Student: Which surface of the Bacillota Veg protein does this antibody Fv cover?

The target sequence is: MITLLEKNGLLKIRKDVEDCIGKKVILKANKGRKKTTVREGIIESAYPSIFVVKICNQYDNTRRVSYTYSDILTATVEITVCDGEERRIMIS

The starting binder is: VH: QVQLQESGPGLVKPSQTLSLTCSFSGFSLNTLVMGFGWIRQPSGKGLEWLAHIILFDDKEYNPSLKSRLTISKDTSKNQVSLKITSVTAADTAVYFCAHGYSTDWGFDYWGQGTLVTVSS VL: DIQMTQSTSSLSASVGDRVTITCRASQSVGDYLNWYQQKPGKAVKLLIYYASDLVSGVPSRFSGSGSGTDYTLTISSLQQEDFATYFCQQTDDGPLTFGQGTKLEIK

Predicted complex (target, then binder):
Amino acid sequence: MITLLEKNGLLKIRKDVEDCIGKKVILKANKGRKKTTVREGIIESAYPSIFVVKICNQYDNTRRVSYTYSDILTATVEITVCDGEERRIMIS
Amino acid sequence: QVQLQESGPGLVKPSQTLSLTCSFSGFSLNTLVMGFGWIRQPSGKGLEWLAHIILFDDKEYNPSLKSRLTISKDTSKNQVSLKITSVTAADTAVYFCAHGYSTDWGFDYWGQGTLVTVSS
Amino acid sequence: DIQMTQSTSSLSASVGDRVTITCRASQSVGDYLNWYQQKPGKAVKLLIYYASDLVSGVPSRFSGSGSGTDYTLTISSLQQEDFATYFCQQTDDGPLTFGQGTKLEIK
């Protein structure tokens, strides 16, 4: 039961991430740590166990960072999707 | 032109509250991760990070000072403020405000600093 | 808390010299390591972020390298205007912490 609920949650999260490939996101990571990081990026690609976000800064440099779907499930990383004039939607 | 300027009281008596304001201009407000931090430097000593605020409203404080610190923003006035309660002589320092796109990338613009002396 | 140690507090060198300033973290900081320049009476300047990325407008004689716990700032040919104190800073975890500084004095 608990394991099945976790599997269903991860599958939903993966589908939501796949549906948002190419969209601008805000990532907030702070679980169990003394620092919250807030980053802007674009969901670039999704794989069976990880997804990749392209992080940009004000100097036009980019970094690619990978996350697991468990990172979202456990709220270790919170992702807010922004899409043009649409309001921000959290993936959970 | 990007500019930050600290404003503070200069002299504060022990046990009082120190209030600092950072006025900023020349930044694009199109990003949700624009942030500001407060750093201080006692005379002849190193830099100590105090707090930062992301304009998306996330705040973090140095844990050693957290019970005495309050950071706030007023985006309509382009200002970020810091309050430090119950000050002592150990709080005598130059206080800087600084901008960072995200704290991950460092503080890319700093004010000139304002000296605050805590003395009877 | 992550401690940042700059083992050299003061360093003397001549114009034209190659200068290296070191910074050691008490644990790996994943290249979330920045370098700053502070001159008396002037605003602090960010030189290097993310261990090795040069800030736009900073002279190319400045470079950063290292990984894990050990990082260096290098000035390839020291100029008169490079007299300053240099700080490293980690941004991997809170509290954000600075090294104690290395004062570069020109002979």
């Amino acid at each position: 039961m608990i394991t099945l609920l976790e599997k269903n949650g991860l599958l939903k999260i993966r589908k939501d991430v796949e549906d948002c490939i190419g969209k601008k996101v805000i990532l907030k990571a702070n679980k169990g740590r003394k620092k919250t990081t807030v980053r802007e990026g674009i969901i670039e690609s999704a794989y069976p166990s990880i997804f990749v976000v392209k992080i940009c800064n004000q100097y036009d440099n980019t970094r690619r960072v990978s996350y697991t779907y468990s990172d979202i499930l456990t709220a270790t990383v919170e992702i807010t999707v922004c899409d043009g004039e649409e309001r921000r939607i959290m993936i959970s | 032109q990007v500019q930050l300027q600290e404003s503070g009281p200069g002299l504060v008596k022990p046990s009082q509250t120190l209030s600092l304001t950072c006025s900023f201009s020349g930044f694009s407000l199109n990003t949700l991760v624009m942030g500001f931090g407060w750093i201080r430097q006692p005379s002849g000593k190193g830099l100590e990070w105090l707090a930062h605020i992301i304009l998306f409203d996330d705040k973090e404080y140095n844990p050693s000072l957290k019970s005495r610190l309050t950071i706030s923003k007023d985006t309509s006035k382009n200002q970020v403020s810091l309050k430090i309660t119950s000050v002592t002589a150990a709080d005598t320092a130059v206080y800087f405000c600084a901008h960072g796109y995200s704290t991950d990338w460092g503080f890319d613009y700093w004010g000139q600093g304002t000296l605050v002396t805590v003395s009877s | 808390d992550i401690q940042m140690t700059q083992s050299t507090s003061s360093l003397s060198a001549s114009v034209g010299d190659r200068v290296t300033i070191t910074c050691r973290a008490s644990q790996s900081v994943g290249d979330y390591l920045n370098w700053y320049q502070q001159k008396p009476g002037k605003a602090v300047k960010l030189l290097i972020y993310y261990a090795s990325d040069l800030v736009s407008g900073v002279p190319s004689r400045f470079s950063g390298s290292g990984s894990g716990t050990d990082y260096t700032l290098t000035i390839s040919s020291l100029q008169q205007e490079d007299f300053a104190t240099y700080f490293c800073q980690q941004t991997d975890d809170g509290p954000l912490t600075f090294g104690q500084g290395t004062k570069l004095e020109i002979k």

Tutor: It covers strands and loops bearing many lysines and arginines, alongside a loop containing Asn57, Gln58 and Tyr59. Every structure and change in binding here is computed rather than measured. Numbering is sequential along each chain, not by an antibody scheme.

Student: Light-chain Asp53 forms a salt bridge with target Arg63. After D53L, does the binder attach better?

Tutor: No, it is predicted to attach less well, and no reliable pose emerges. Leucine cannot pair with arginine's charge, which probably explains the loss. The starting design remains the template, our running best.

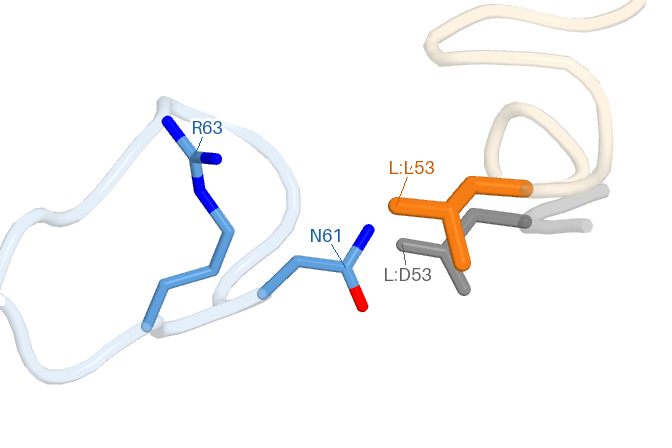
Light-chain D53L is shown with the old side chain gray, the new one orange, and target Asn61 and Arg63 blue. The close-ups each come from a single predicted structure, whose polar contacts are dashed; some don't hold up in repeat predictions, and the text doesn't count them.

Student: Light-chain Gly94 only grazes target Lys34 and Lys35. Does G94N improve, impair or maintain binding?

Tutor: It likely improves it, and this variant becomes the template. Asn94 rests against both lysines and hydrogen-bonds with Lys34, plausibly securing a loop that glycine hardly reaches.

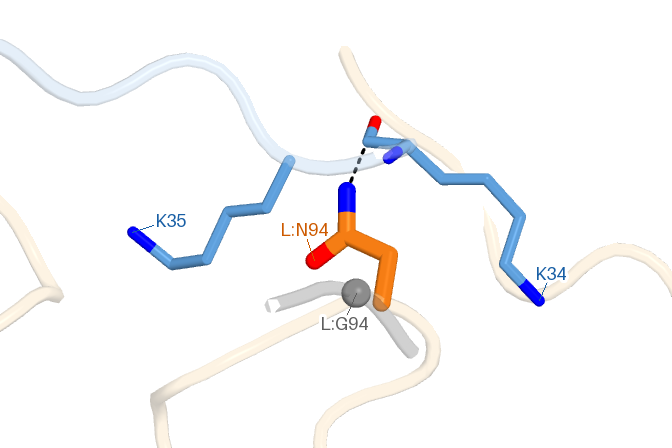
Light-chain G94N is shown with target Lys34 and Lys35.

Student: Heavy-chain Thr31 and His52 brush target Glu40 and Lys35, respectively. Do T31Y and H52R weaken or strengthen binding?

Tutor: They weaken predicted binding. Tyr31 finds no lasting partner, and Arg52 only skims target Lys35 and Thr36. Positive charge near a lysine may be unfavorable, but either substitution could be responsible.

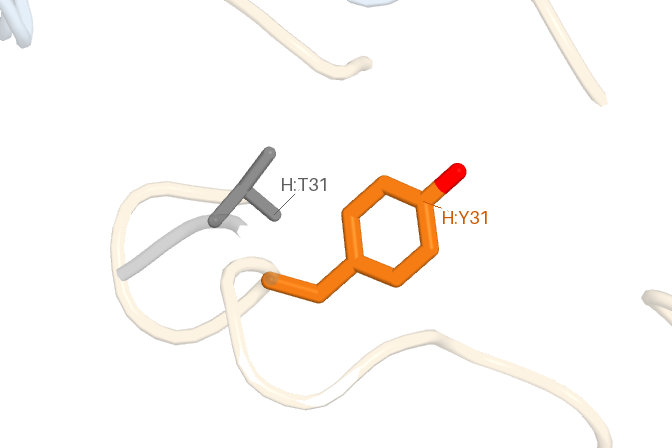
Heavy-chain T31Y is shown with the old binder overlaid on the new pose.

Student: Heavy-chain His52 lightly touches target Lys35, while heavy-chain Glu60 hydrogen-bonds to target Thr36. Assuming H52Q and E60H, is binding predicted to drop?

Tutor: Yes, it is predicted to drop. The pose is too uncertain to describe, though removing an acid near target lysines could contribute.

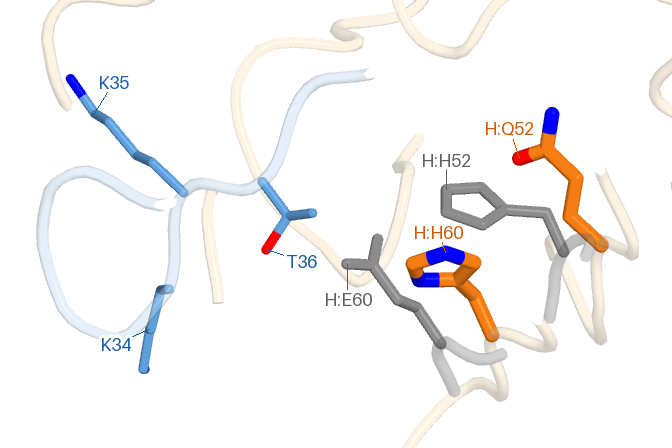
Heavy-chain E60H and H52Q are shown with target Lys34, Lys35 and Thr36.

Student: Light-chain Tyr49 lies against target Tyr59 and hydrogen-bonds to Asn57; light-chain Asp93 contacts target Arg33, Lys34 and Lys35. Is attachment better after Y49M and D93Y?

Tutor: No, predicted attachment is far poorer, with no dependable pose. Two separate patches change at once, so neither can take the blame alone.

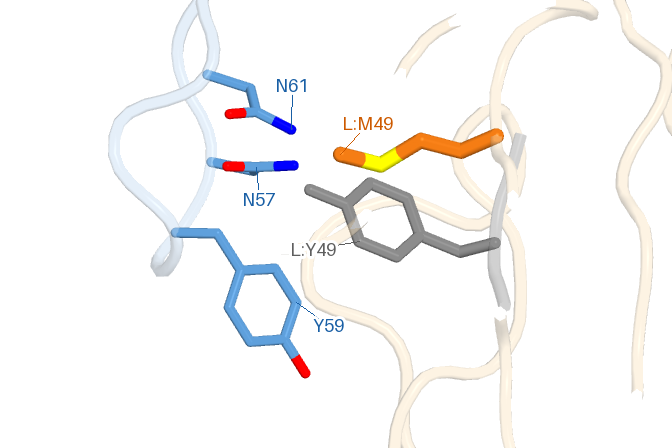
Light-chain Y49M is shown with target Asn57, Tyr59 and Asn61.

Student: Heavy-chain Phe56 leans on target Arg88; heavy-chain Asp104 touches target Thr37 and forms salt bridges with Lys35 and Arg39. What is your estimate for F56T with D104E?

Tutor: Binding likely improves greatly, and both enter the template. Thr56 has no stable contact, while Glu104 lies along target Thr37 and Arg39, keeping the Arg39 bridge. Heavy-chain Glu60 now pairs with target Lys35. Glutamate's extra reach may arrange these charges better, though F56T could also contribute.

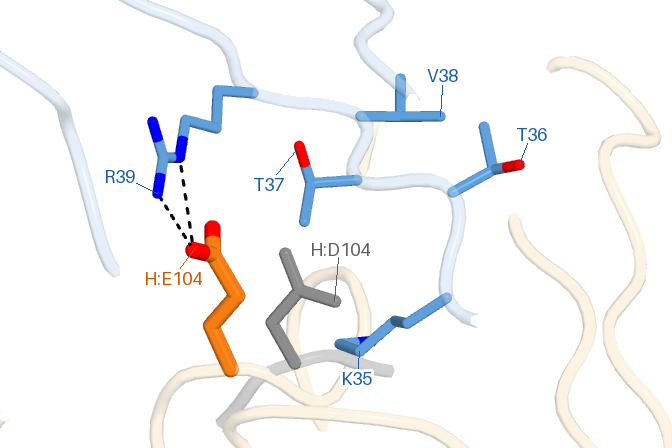
Heavy-chain D104E is shown with target Lys35 through Arg39.

Student: Heavy-chain Leu32 contacts target Ile26 and Glu40, and heavy-chain Tyr101 rests on target Asn57 and Gln58. Do L32Q and Y101Q weaken or strengthen binding?

Tutor: They weaken it sharply in the prediction. Gln32 keeps a backbone hydrogen bond to Glu40 but leaves Ile26; Gln101 hydrogen-bonds with Gln58 but leaves Asn57. The added polar contacts apparently cannot replace the lost packing.

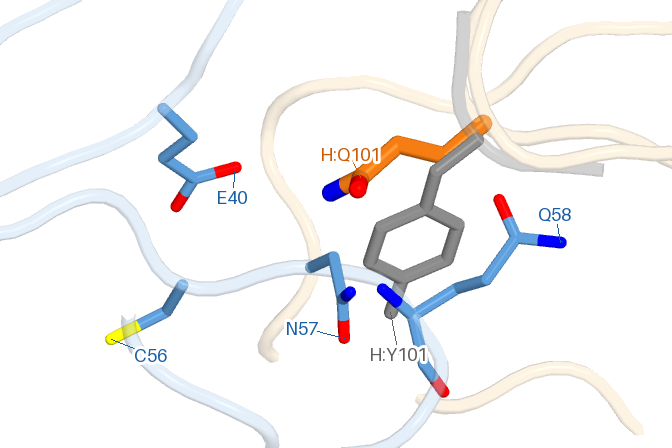
Heavy-chain Y101Q is shown with target Glu40, Cys56, Asn57 and Gln58.

Student: Heavy-chain Asp108 touches target Tyr59, and light-chain Asp93 hydrogen-bonds to the target backbone at Lys34 and Lys35. Would D108S with D93N lower binding?

Tutor: No, it is predicted to stay about level, so the template stands. Ser108 still meets Tyr59, while Asn93 only grazes the lysines. Neither acid seems essential here.

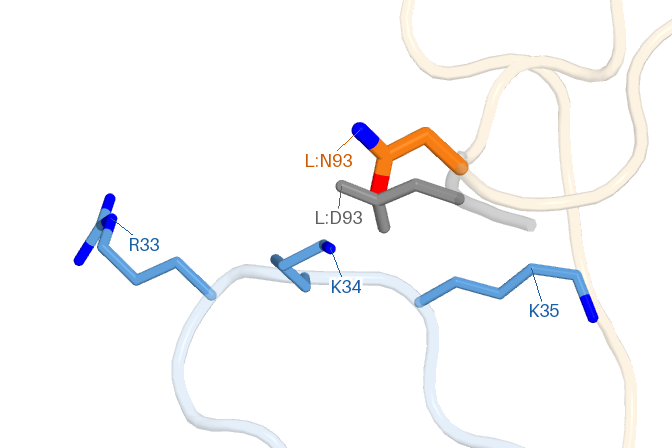
Light-chain D93N is shown with target Arg33, Lys34 and Lys35.

Student: Heavy-chain Ser102 hydrogen-bonds to the backbone of target Val38, and heavy-chain Asp108 touches target Tyr59. After S102G and D108N, does the binder attach better?

Tutor: Yes, it is predicted to attach better, and both join the template. Gly102 has no steady contact, Asn108 meets target Gln58 and Tyr59, and heavy-chain Tyr101 gains target Cys56. Glycine might let the binder's loop settle differently, but the two effects are not separated.

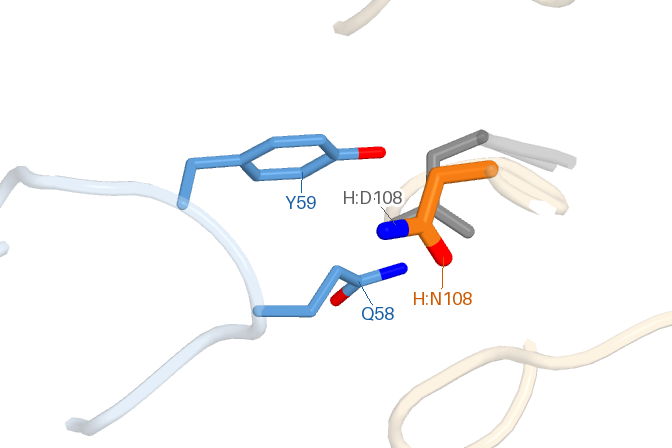
Heavy-chain D108N is shown with target Gln58 and Tyr59.

Student: Light-chain Tyr49 now contacts target Tyr59 and Asn61, and light-chain Asp92 pairs with target Lys31. Do Y49L and D92Y improve, impair or maintain binding?

Tutor: They likely impair it severely, and the pose shifts. Leu49 keeps Tyr59 but loses the Asn61 hydrogen bond; Tyr92 trades the salt bridge for contact with target Arg33. Either loss could matter.

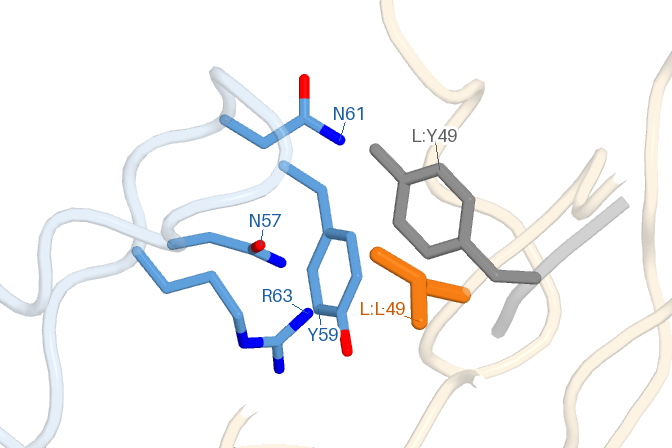
Light-chain Y49L is shown with target Asn57, Tyr59, Asn61 and Arg63.

Student: Heavy-chain Tyr101 covers target Cys56 through Gln58, and the backbone of heavy-chain Gly106 hydrogen-bonds to that glutamine. Do Y101T and G106E weaken or strengthen binding?

Tutor: They greatly weaken predicted binding, leaving no trustworthy pose. Threonine may cover too little surface, or glutamate may crowd the space beside it.

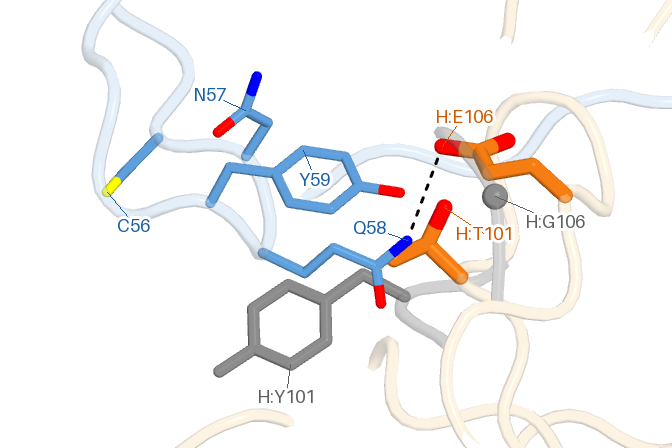
Heavy-chain Y101T and G106E are shown with target Cys56 through Tyr59.

Student: Heavy-chain Trp105 contacts target Asn57, Tyr59 and Arg63; light-chain Asn94 holds target Lys34 and Lys35. Assuming W105T and N94T, does binding drop?

Tutor: Yes, it is predicted to drop steeply, and the pose is unresolved. Losing tryptophan's broad ring is a plausible cause, although N94T also alters a useful position.

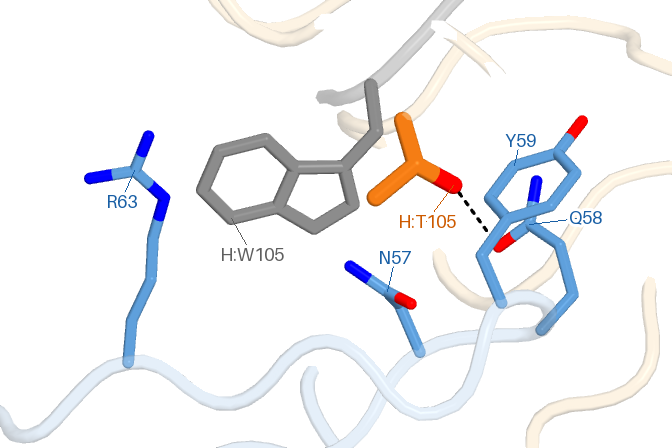
Heavy-chain W105T is shown with target Asn57, Gln58, Tyr59 and Arg63.

Student: Heavy-chain Thr31 skims target Glu40 and Cys56, while heavy-chain Asn108 sits against target Gln58 and Tyr59. Is attachment better after T31S and N108D?

Tutor: No, it is predicted to be about as before, so the template stays. Ser31 hydrogen-bonds to Glu40, and Asp108 keeps both neighbors. Position 108 appears tolerant, hinting that S102G matters more in the earlier gain.

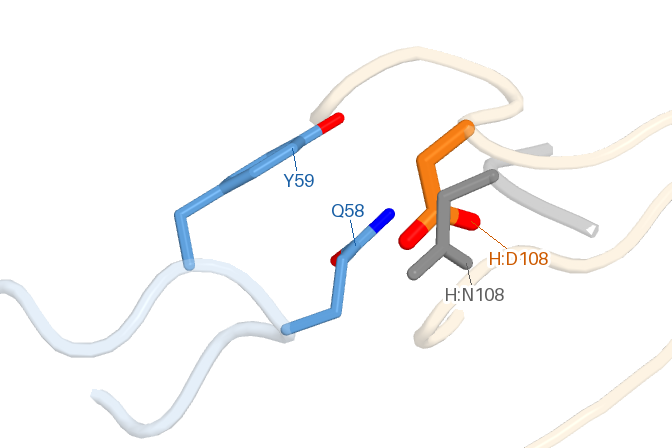
Heavy-chain N108D is shown with target Gln58 and Tyr59.

Student: Light-chain Tyr49 packs against target Tyr59 and hydrogen-bonds to Asn61. What is your estimate for Y49Q alone?

Tutor: It likely impairs binding greatly. Gln49 keeps the hydrogen bond but loses Tyr59, the reverse of leucine. Tyrosine probably suits this site by supplying both a ring and a hydroxyl, neither of which methionine offers either.

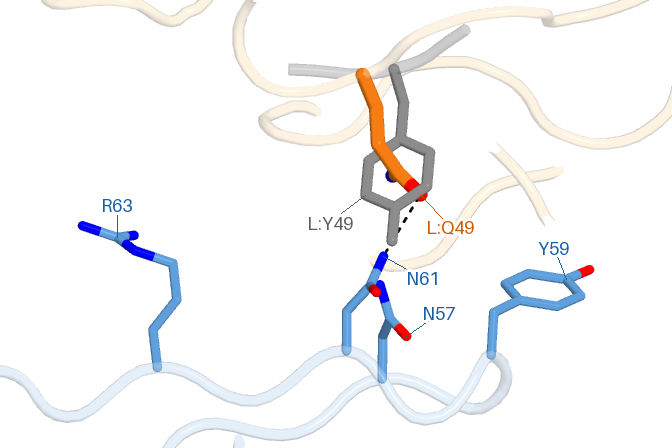
Light-chain Y49Q is shown with target Asn57, Tyr59, Asn61 and Arg63.

Student: Heavy-chain Glu104 touches target Thr37 and pairs with Arg39; heavy-chain Asn108 meets target Gln58 and Tyr59. Do E104D and N108D weaken or strengthen binding?

Tutor: They weaken predicted binding by a wide margin. Asp104 bridges target Lys35 and Arg39 but leaves Thr37, heavy-chain Glu60 loses its Lys35 bridge, and Asp108 hydrogen-bonds to Gln58. Since N108D is tolerated alongside T31S, the shorter acid at 104 is the likelier cause.

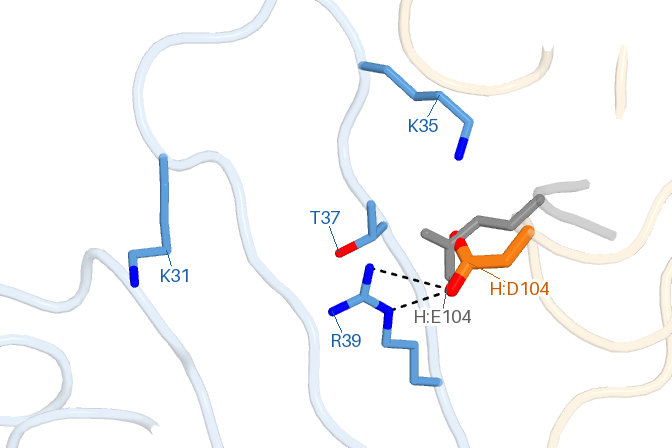
Heavy-chain E104D is shown with target Lys31, Lys35, Thr37 and Arg39.

Student: Which design ranks best overall?

Tutor: The template carrying light-chain G94N and heavy-chain F56T, S102G, D104E and D108N. Its predicted binding is far better than the starting design's, with moderate confidence in the interface.

Its sequence is: VH: QVQLQESGPGLVKPSQTLSLTCSFSGFSLNTLVMGFGWIRQPSGKGLEWLAHIILTDDKEYNPSLKSRLTISKDTSKNQVSLKITSVTAADTAVYFCAHGYGTEWGFNYWGQGTLVTVSS VL: DIQMTQSTSSLSASVGDRVTITCRASQSVGDYLNWYQQKPGKAVKLLIYYASDLVSGVPSRFSGSGSGTDYTLTISSLQQEDFATYFCQQTDDNPLTFGQGTKLEIK

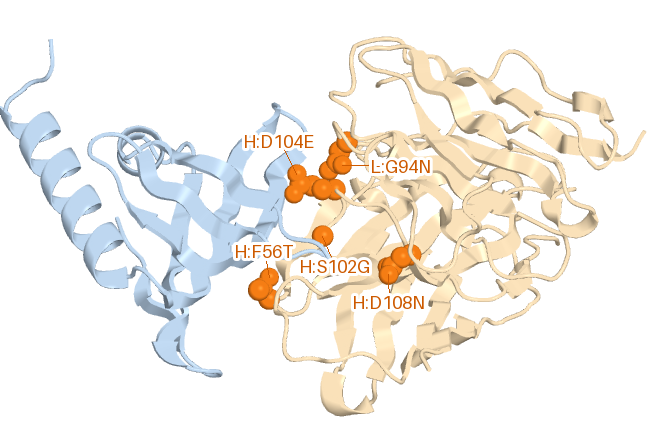
The final complex is shown with the target pale blue, the binder pale orange, and side chains differing from the start as orange spheres.

Student: What does this target want from a binder?

Tutor: The predictions favor acids facing its positive charges: light-chain Asp53 at target Arg63, and heavy-chain Glu104, apparently better than aspartate, at target Arg39. Paired substitutions also suggest keeping heavy-chain Glu60 and light-chain Asp92 opposite target Lys35 and Lys31. Asparagine outranks glycine at light-chain 94, beside target Lys34 and Lys35.

Around the target's Asn57 to Tyr59 loop, they favor aromatic side chains: most clearly light-chain Tyr49, and probably heavy-chain Tyr101 and Trp105. Heavy-chain 102 may prefer glycine, while 108 seems to accept several small polar residues. They argue against replacing those rings, putting leucine opposite Arg63 and, more tentatively, adding positive charge near the target's lysines.